Scientist: The target is the bacterial ribonuclease VapC: MSDVLVDTSVWLEFFRVRDSPYAAALDQLLEEERVCTSNLIKAEIIPGARTPRQFRELKDYFDALPLAKEPTSLWEEIIDVQFRLKRMGINGISIPDLMIAVVANAAGKAIFTKDNDFRLIQRGLPVTLLEHPT

The starting binder is an antibody Fv: VH: EVQLEESGGGLVTPGGSLRLSCAASGYTFSRYAMSWVRQTPEKRLEWVAFINRTGSEKSYPDTVKGRFTISRDDAKNTLYLQMSSLQSEDTAMYYCTRHELFEYRYWGRGTTLTVSS VL: QAVVTQESALTTSPGETVTLTCRSSTGALTERHDVNWVQEKPDHLFTGLIGATNNRVAGVPVRFSGSLIGGKAALTITGAQTEDEAIYFCALLGDDTDVFGGGTKLTVL

The two are predicted to dock like this:
């Protein structure tokens, strides 16, 4: 069951620092077939390829992963969540982070991320976060 | 654990044909690109063929293009190299390798092809 | 077609730092290139060490690192150990072709 949406921050560490605790945890999630992706995460990672061959390989790699689809209410939910967070004094949350959170929540996925902003997002949207590895 | 086991090597006369096989286990075969790499008697490594995970993209160096065909059978977890019009310079130990995104990570133990008269 | 060149042999001692190099006939290697390093130990035992020029493969000891130095790719072993005695190949991964270097025999005495 692909129950974990892995955000860009963890993927970048996976590619660059393969012996880190985050990379080890992602390796295990991949082995267990628990990983999914989203269109936003693909759009953030795939263009970072250094060569045309790497671009095709990244595209092929991410196209093989299960996709957490955007809900039809995506933009309405982003607006509502951003407003709720701002009323709590939380003003610095990016639209991309909200997209990831809304997609994960709508699809019933936990989020694996290095970005602490998702703990703030939790105050306005009931997303589940995977615990940070030590 | 990832295991790759090549087979099908042997002695062939020039102009002959042979198919190598690589049995894969310990991972989801259909999720990974693979290559064939050979080591010549002079101990040089030469890349021979590449296939992506779906089989939709294949590539070969000019030295074997038109003579060698890489293929995969995901139902059998097996990679193949069909070789024809073999020449003495094709004599080598042939290895299958599994790519881990941007890297030659896992290698088999090799199978020997000898082309001589 | 690129020719990829490595030192034929190097000797080091346990605890020392040694650097193996890899250069391309077509010009300086930069961050836009993809260089792999592969280790061969006796009985044809091949394993990957470094991908994407500087990314250590999971499970490879931290004493191995990849970098670019003066337009060449480099594999550095910091604190070499006797089990590091092996042949080390670099490979330049291109769009349609991969090219291996001739290999460096590392002796640890």
């Amino acid at each position: 069951m692909s129950d974990v949406l892995v955000d860009t921050s963890v993927w970048l560490e996976f590619f660059r620092v393969r012996d880190s605790p985050y990379a080890a945890a992602l390796d295990q999630l991949l082995e267990e077939e628990r990983v999914c992706t989203s269109n936003l995460i693909k759009a953030e990672i795939i263009p970072g390829a250094r060569t045309p061959r790497q671009f095709r390989e990244l595209k092929d790699y991410f196209d093989a992963l299960p996709l957490a689809k955007e809900p039809t209410s995506l933009w309405e939910e982003i607006i509502d969540v951003q407003f709720r967070l701002k009323r709590m004094g939380i003003n610095g949350i990016s639209i991309p982070d909200l997209m990831i959170a809304v997609v994960a929540n709508a699809a019933g996925k936990a989020i694996f991320t290095k970005d602490n902003d998702f703990r703030l997002i939790q105050r306005g949207l009931p997303v589940t976060l995977l615990e940070h590895p030590t | 654990e990832v295991q790759l086991e090549e087979s099908g090597g042997g002695l062939v006369t020039p102009g002959g044909s042979l198919r190598l096989s690589c049995a894969a286990s310990g991972y989801t075969f259909s999720r990974y690109a693979m290559s064939w790499v050979r080591q010549t008697p002079e101990k040089r490594l030469e890349w021979v063929a590449f296939i992506n995970r779906t089989g939709s993209e294949k590539s070969y160096p000019d030295t074997v293009k038109g003579r060698f065909t890489i293929s995969r059978d995901d139902a059998k977890n097996t990679l193949y190299l069909q070789m024809s019009s073999l020449q003495s310079e094709d004599t080598a130990m042939y290895y299958c390798t599994r790519h881990e995104l941007f890297e030659y990570r896992y290698w088999g133990r090799g199978t020997t092809l000898t082309v001589s008269s | 077609q690129a020719v990829v060149t490595q030192e034929s042999a190097l000797t080091t001692s346990p605890g020392e730092t040694v650097t193996l190099t890899c250069r391309s006939s077509t010009g300086a290697l930069t961050e836009r290139h993809d260089v792999n390093w592969v280790q061969e130990k006796p009985d044809h035992l091949f394993t990957g060490l470094i991908g994407a020029t500087n990314n250590r493969v999971a499970g490879v000891p931290v004493r191995f690192s990849g970098s670019l130095i003066g337009g060449k790719a480099a594999l550095t072993i910091t604190g070499a150990q006797t089990e590091d005695e092996a042949i080390y190949f670099c490979a330049l991964l291109g769009d349609d072709t991969d090219v291996f270097g001739g290999g460096t025999k590392l002796t640890v005495l």

Where do they meet?

Colleague: On a mostly helical surface. Numbering each chain sequentially, VH Leu101 and Phe102 cover a hydrophobic patch formed by target Phe15, Leu58 and Tyr61. Charged target residues surround it, including Arg18, Asp27, Arg53, Glu57 and Asp60. The structures and all effects on binding come from a model's prediction and assessment of the interface, not from measurement.

Scientist: VL Asn55 hydrogen-bonds to the backbone of target Phe15. What does Asn55 to Leu do?

Colleague: Predicted binding is unchanged. Leucine rests against Phe15 instead, and VL Asp34 loses its hydrogen bond to target Gln54. The packing may offset the lost bonds.

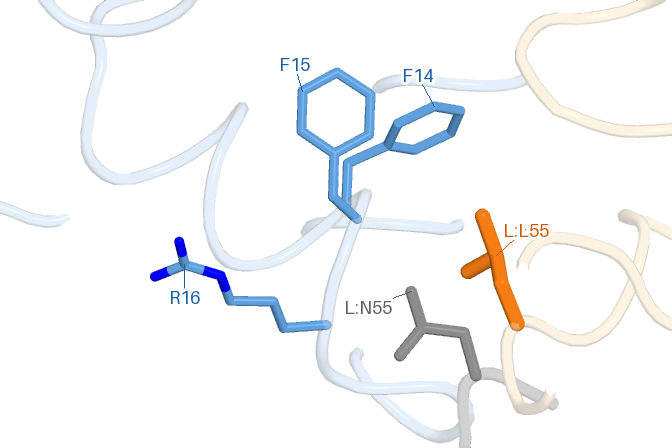
VL Asn55 to Leu near target Phe14, Phe15 and Arg16, with the old side chain gray, the new one orange and target residues blue. Only one of the repeated predictions is pictured each time, with dashes for its possible hydrogen bonds; only those that persist from model to model count as bonds in the text.

Scientist: And VH Leu101 to Ile? The leucine touches target Phe15, Glu57, Leu58 and Tyr61.

Colleague: The mutant is predicted to bind about as tightly. Isoleucine loses Glu57 but keeps the hydrophobic partners, which probably matter more here.

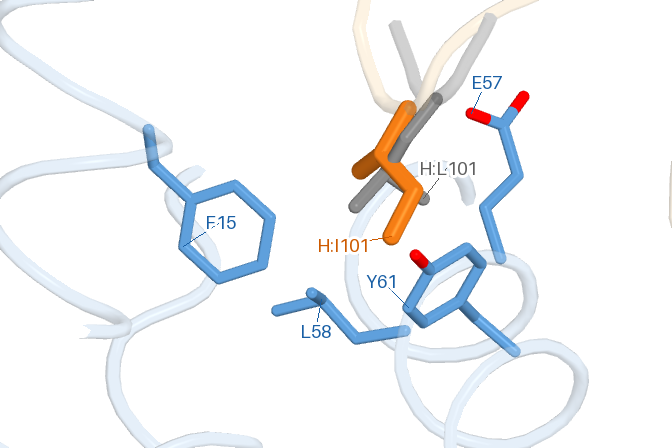
VH Leu101 to Ile among target Phe15, Glu57, Leu58 and Tyr61.

Scientist: What about VL Asn55 to Ser, back at the bond to target Phe15?

Colleague: The predicted effect is neutral. Serine makes the same hydrogen bond, so it seems a simple substitute. The starting design remains the running best.

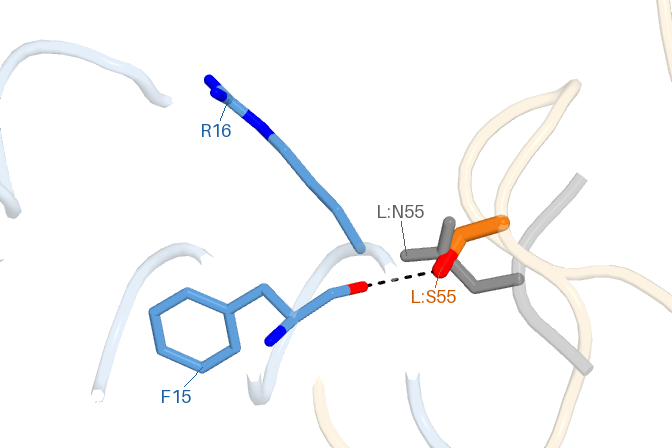
VL Asn55 to Ser beside target Phe15 and Arg16.

Scientist: VH Arg53 touches target Asp60 and Ala64, with a salt bridge to Asp60 and a hydrogen bond to its backbone. What follows from Arg53 to Thr?

Colleague: This mutant is predicted to bind more tightly and becomes the running best. Threonine keeps the packing and hydrogen-bonds to Asp60 through both its backbone and its hydroxyl. VH Asn52 also bonds to Asp60, while VH Arg105 pairs with target Asp27. The shorter residue may let the loop settle around Asp60, outweighing small losses on VL.

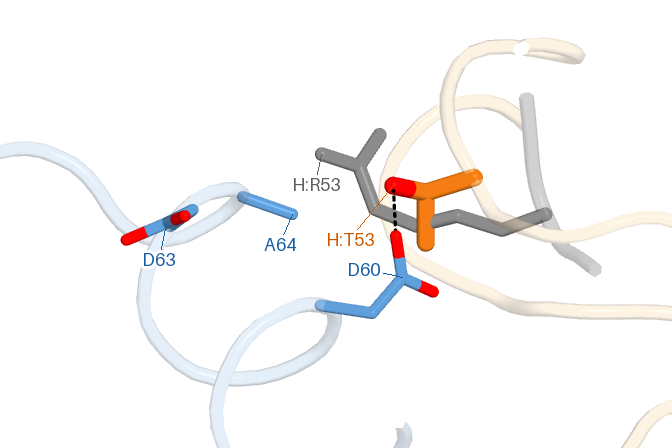
VH Arg53 to Thr with target Asp60, Asp63 and Ala64.

Scientist: VL Asp95 bonds through its backbone to target Arg56. How does Asp95 to Pro fare?

Colleague: Predicted binding stays level, so the aspartate is retained. Proline preserves the bond, presumably because it needs only the backbone carbonyl.

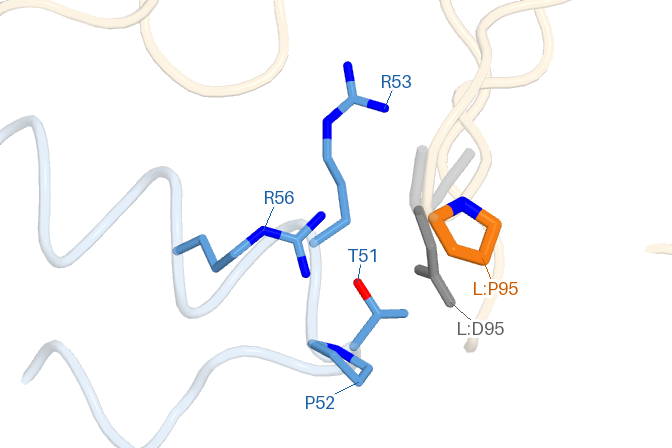
VL Asp95 to Pro near target Thr51, Pro52, Arg53 and Arg56.

Scientist: What of VL Asp98 to Glu, at the salt bridge with target Arg53?

Colleague: It is predicted to weaken binding. The bridge survives and some contacts are added, but VH loses contacts with target Glu31, Glu57 and Ala64. Accommodating the longer side chain may disturb the fit elsewhere.

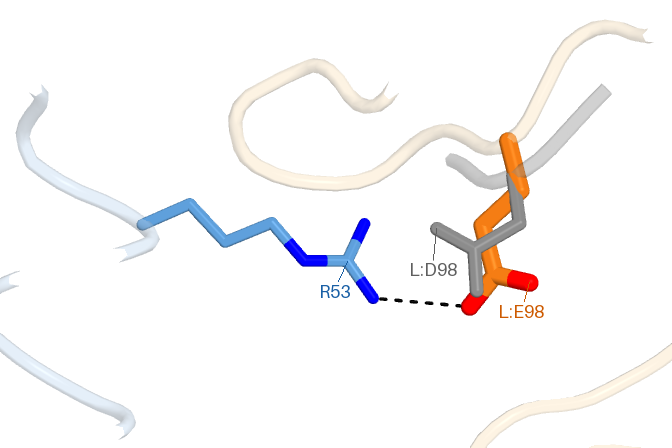
VL Asp98 to Glu beside target Arg53.

Scientist: Suppose VH Ser30 to Ala comes with VL Glu31 to Lys. The old residues just graze target Ala64 and Arg50, respectively.

Colleague: Together they leave predicted binding unchanged, and neither is kept. The alanine has no lasting contact, and the lysine bonds to Arg50 through its own backbone. Both side chains appear peripheral.

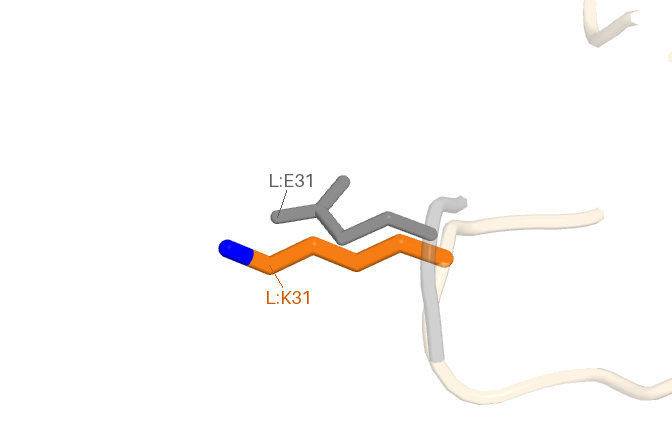
VL Glu31 to Lys, with no target residue close enough to draw.

Scientist: How about VH Glu100 to Leu with VL Asn55 to Leu? Glu100 hydrogen-bonds to target Tyr61 and lies near target Asp27. Asn55 bonds to target Phe15 and now touches target Arg18.

Colleague: Predicted binding is improved, and both edits enter the running best. VH Leu100 lies against Tyr61, VL Leu55 against Arg18, and VH Tyr32 gains a hydrogen bond to target Glu33. Removing a negative charge near Asp27 plausibly relieves repulsion. The VL edit was neutral in the starting design, which points toward the VH edit, but no mutant tests that one alone.

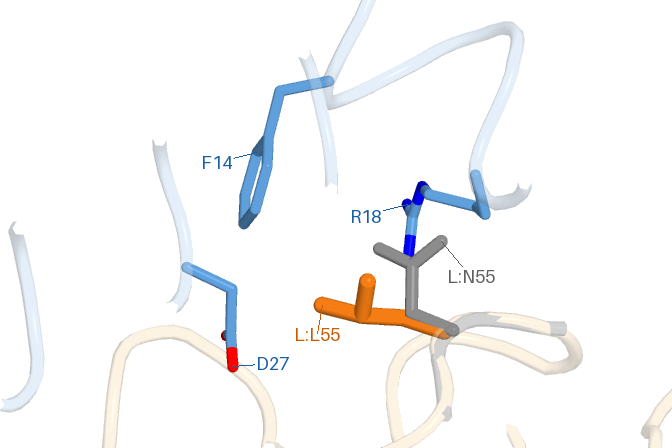
VL Asn55 to Leu near target Phe14, Arg18 and Asp27, with the old binder laid onto the new pose.

Scientist: VH Phe102 sits against target Gln54, Glu57 and Leu58, while VL Asn54 has no stable contact. What happens with Phe102 to Pro plus Asn54 to Ser?

Colleague: The mutant is predicted to bind far more weakly. Neither new residue holds a target contact, and the binder shifts position. Losing the aromatic ring and constraining CDR-H3 with proline is the likely cause, though the two edits cannot be separated.

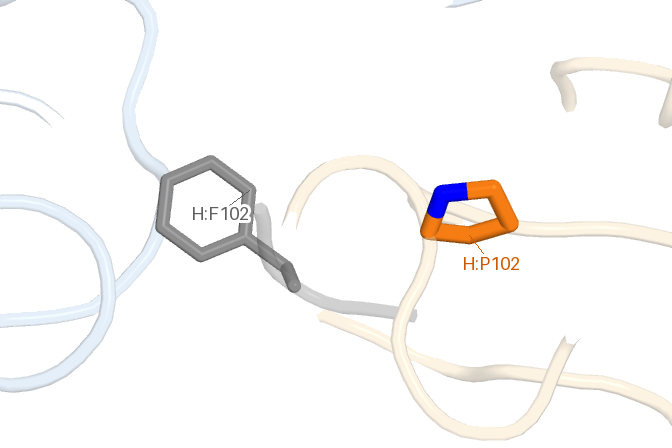
VH Phe102 to Pro, with the old binder laid onto the new pose and no target residue close enough to draw.

Scientist: VH Thr53 hydrogen-bonds to target Asp60 and touches target Ala64. What does the reversal, Thr53 to Arg, do?

Colleague: Predicted binding is reduced, so threonine stays. The salt bridge returns, but VH Asn52 loses its hydrogen bond to Asp60. This supports the idea that compact hydrogen bonding suits this aspartate better than a long, flexible cation does.

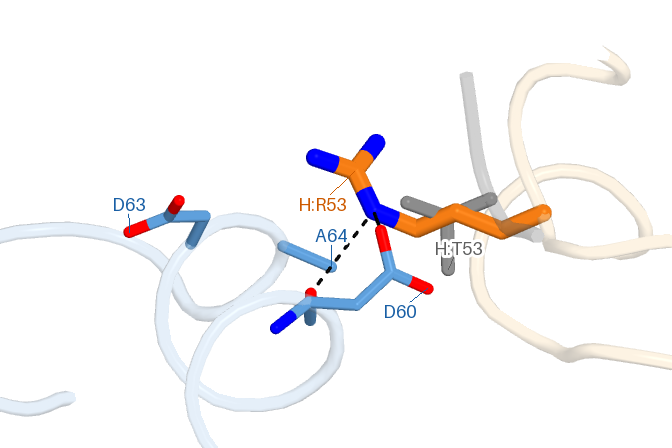
VH Thr53 to Arg with target Asp60, Asp63 and Ala64.

Scientist: And VL Gly51 to Val, at a framework position with no consistent target contact?

Colleague: The predicted effect is negative. Valine only brushes target Arg18, so the contacts don't explain it. A branched side chain might strain the neighboring loop.

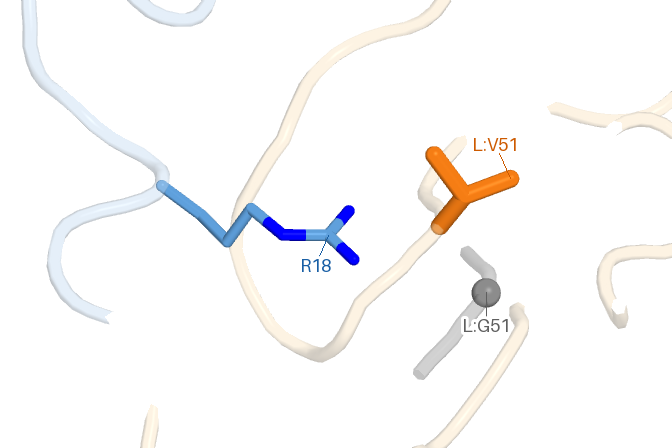
VL Gly51 to Val near target Arg18.

Scientist: VH Tyr32 hydrogen-bonds to target Glu33. What comes of Tyr32 to Trp?

Colleague: The mutant is predicted to bind more weakly. Yet tryptophan keeps the bond and adds packing against target Tyr61, so the contacts offer no clear reason. The larger ring may fit less comfortably.

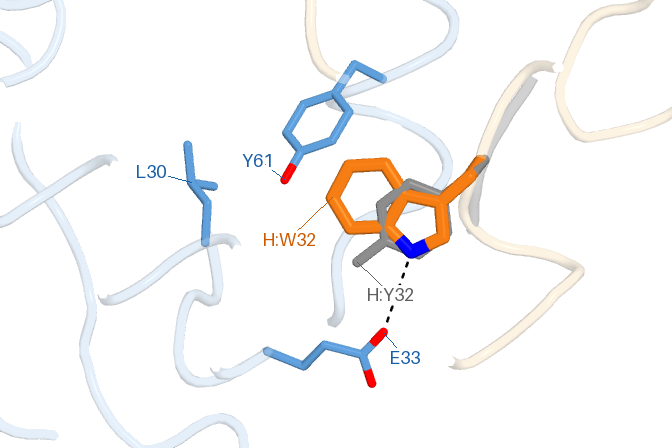
VH Tyr32 to Trp among target Leu30, Glu33 and Tyr61.

Scientist: VL Arg32 bonds to the backbone of target Arg50. What does swapping its charge, Arg32 to Asp, do?

Colleague: Predicted binding is about the same, and the edit is not kept. Aspartate lies against Arg50 and forms a salt bridge, perhaps only repaying the lost bond and the cost of shedding water.

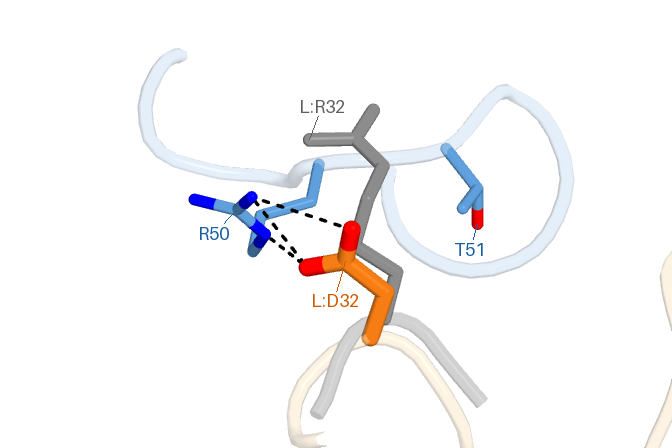
VL Arg32 to Asp beside target Arg50 and Thr51.

Scientist: What about VL Asp95 to Pro in the present running best? Its backbone still bonds to target Arg56.

Colleague: Again the predicted effect is neutral, and aspartate stays. The bond persists, suggesting that the side chain matters little in either background.

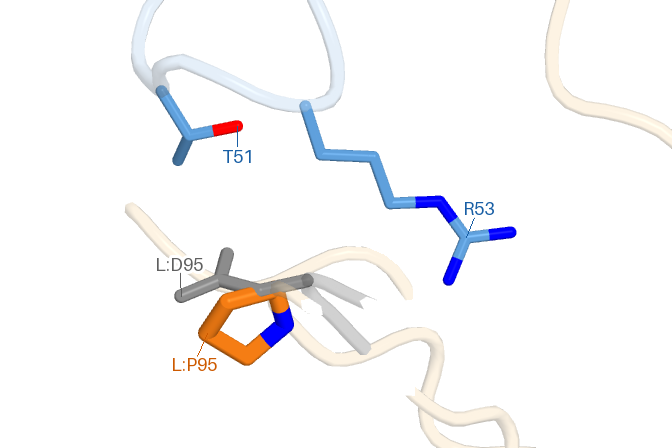
VL Asp95 to Pro near target Thr51 and Arg53.

Scientist: VL Leu93 rests against target Arg53. How does Leu93 to Arg fare?

Colleague: It is predicted to strengthen binding and joins the running best. The arginine keeps that packing and forms a salt bridge with target Glu57, apparently outweighing the like charge of target Arg53. VH Tyr32 also gains contact with target Tyr61, and VH Phe102 with target Phe15.

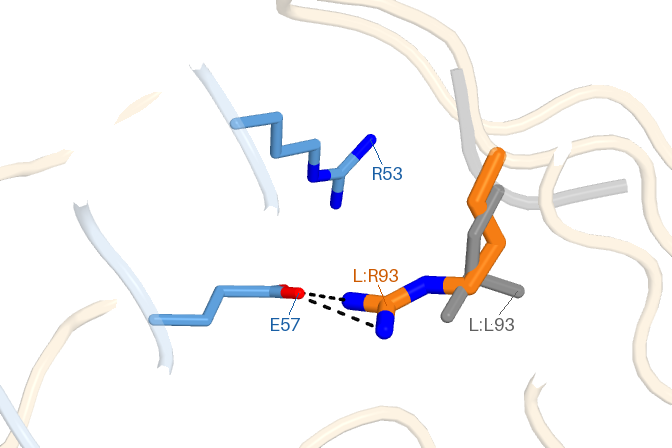
VL Leu93 to Arg with target Arg53 and Glu57.

Scientist: Which design is best overall?

Colleague: The one carrying VH Arg53 to Thr, VH Glu100 to Leu, VL Asn55 to Leu and VL Leu93 to Arg. It is predicted to bind far more tightly than the start, with a confidently modelled interface: VH: EVQLEESGGGLVTPGGSLRLSCAASGYTFSRYAMSWVRQTPEKRLEWVAFINTTGSEKSYPDTVKGRFTISRDDAKNTLYLQMSSLQSEDTAMYYCTRHLLFEYRYWGRGTTLTVSS VL: QAVVTQESALTTSPGETVTLTCRSSTGALTERHDVNWVQEKPDHLFTGLIGATNLRVAGVPVRFSGSLIGGKAALTITGAQTEDEAIYFCALRGDDTDVFGGGTKLTVL

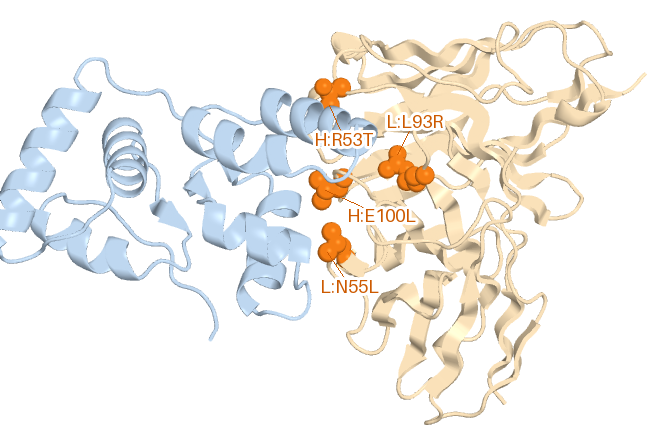
The whole final complex, with the target pale blue, the binder pale orange and the side chains that differ from the start as orange spheres.

Scientist: So what does this target want from a binder?

Colleague: The predictions favor a hydrophobic CDR-H3 over target Phe15, Leu58 and Tyr61. That means leucine or isoleucine at VH 101 and, judging from paired edits, leucine at VH 100 and phenylalanine at VH 102.

Around that center, they favor polar side chains of suitable reach: threonine at VH 53 for target Asp60, arginine at VL 93 for target Glu57, and aspartate rather than glutamate at VL 98 for target Arg53. VL 55 accepts asparagine, serine or leucine, and VL 95 accepts aspartate or proline.

They disfavor arginine at VH 53, tryptophan at VH 32 and valine at VL 51, and probably also proline at VH 102 and an acid at VH 100, near target Asp27. An extra contact or salt bridge seems to improve predicted binding only when the side chain also suits its neighbors.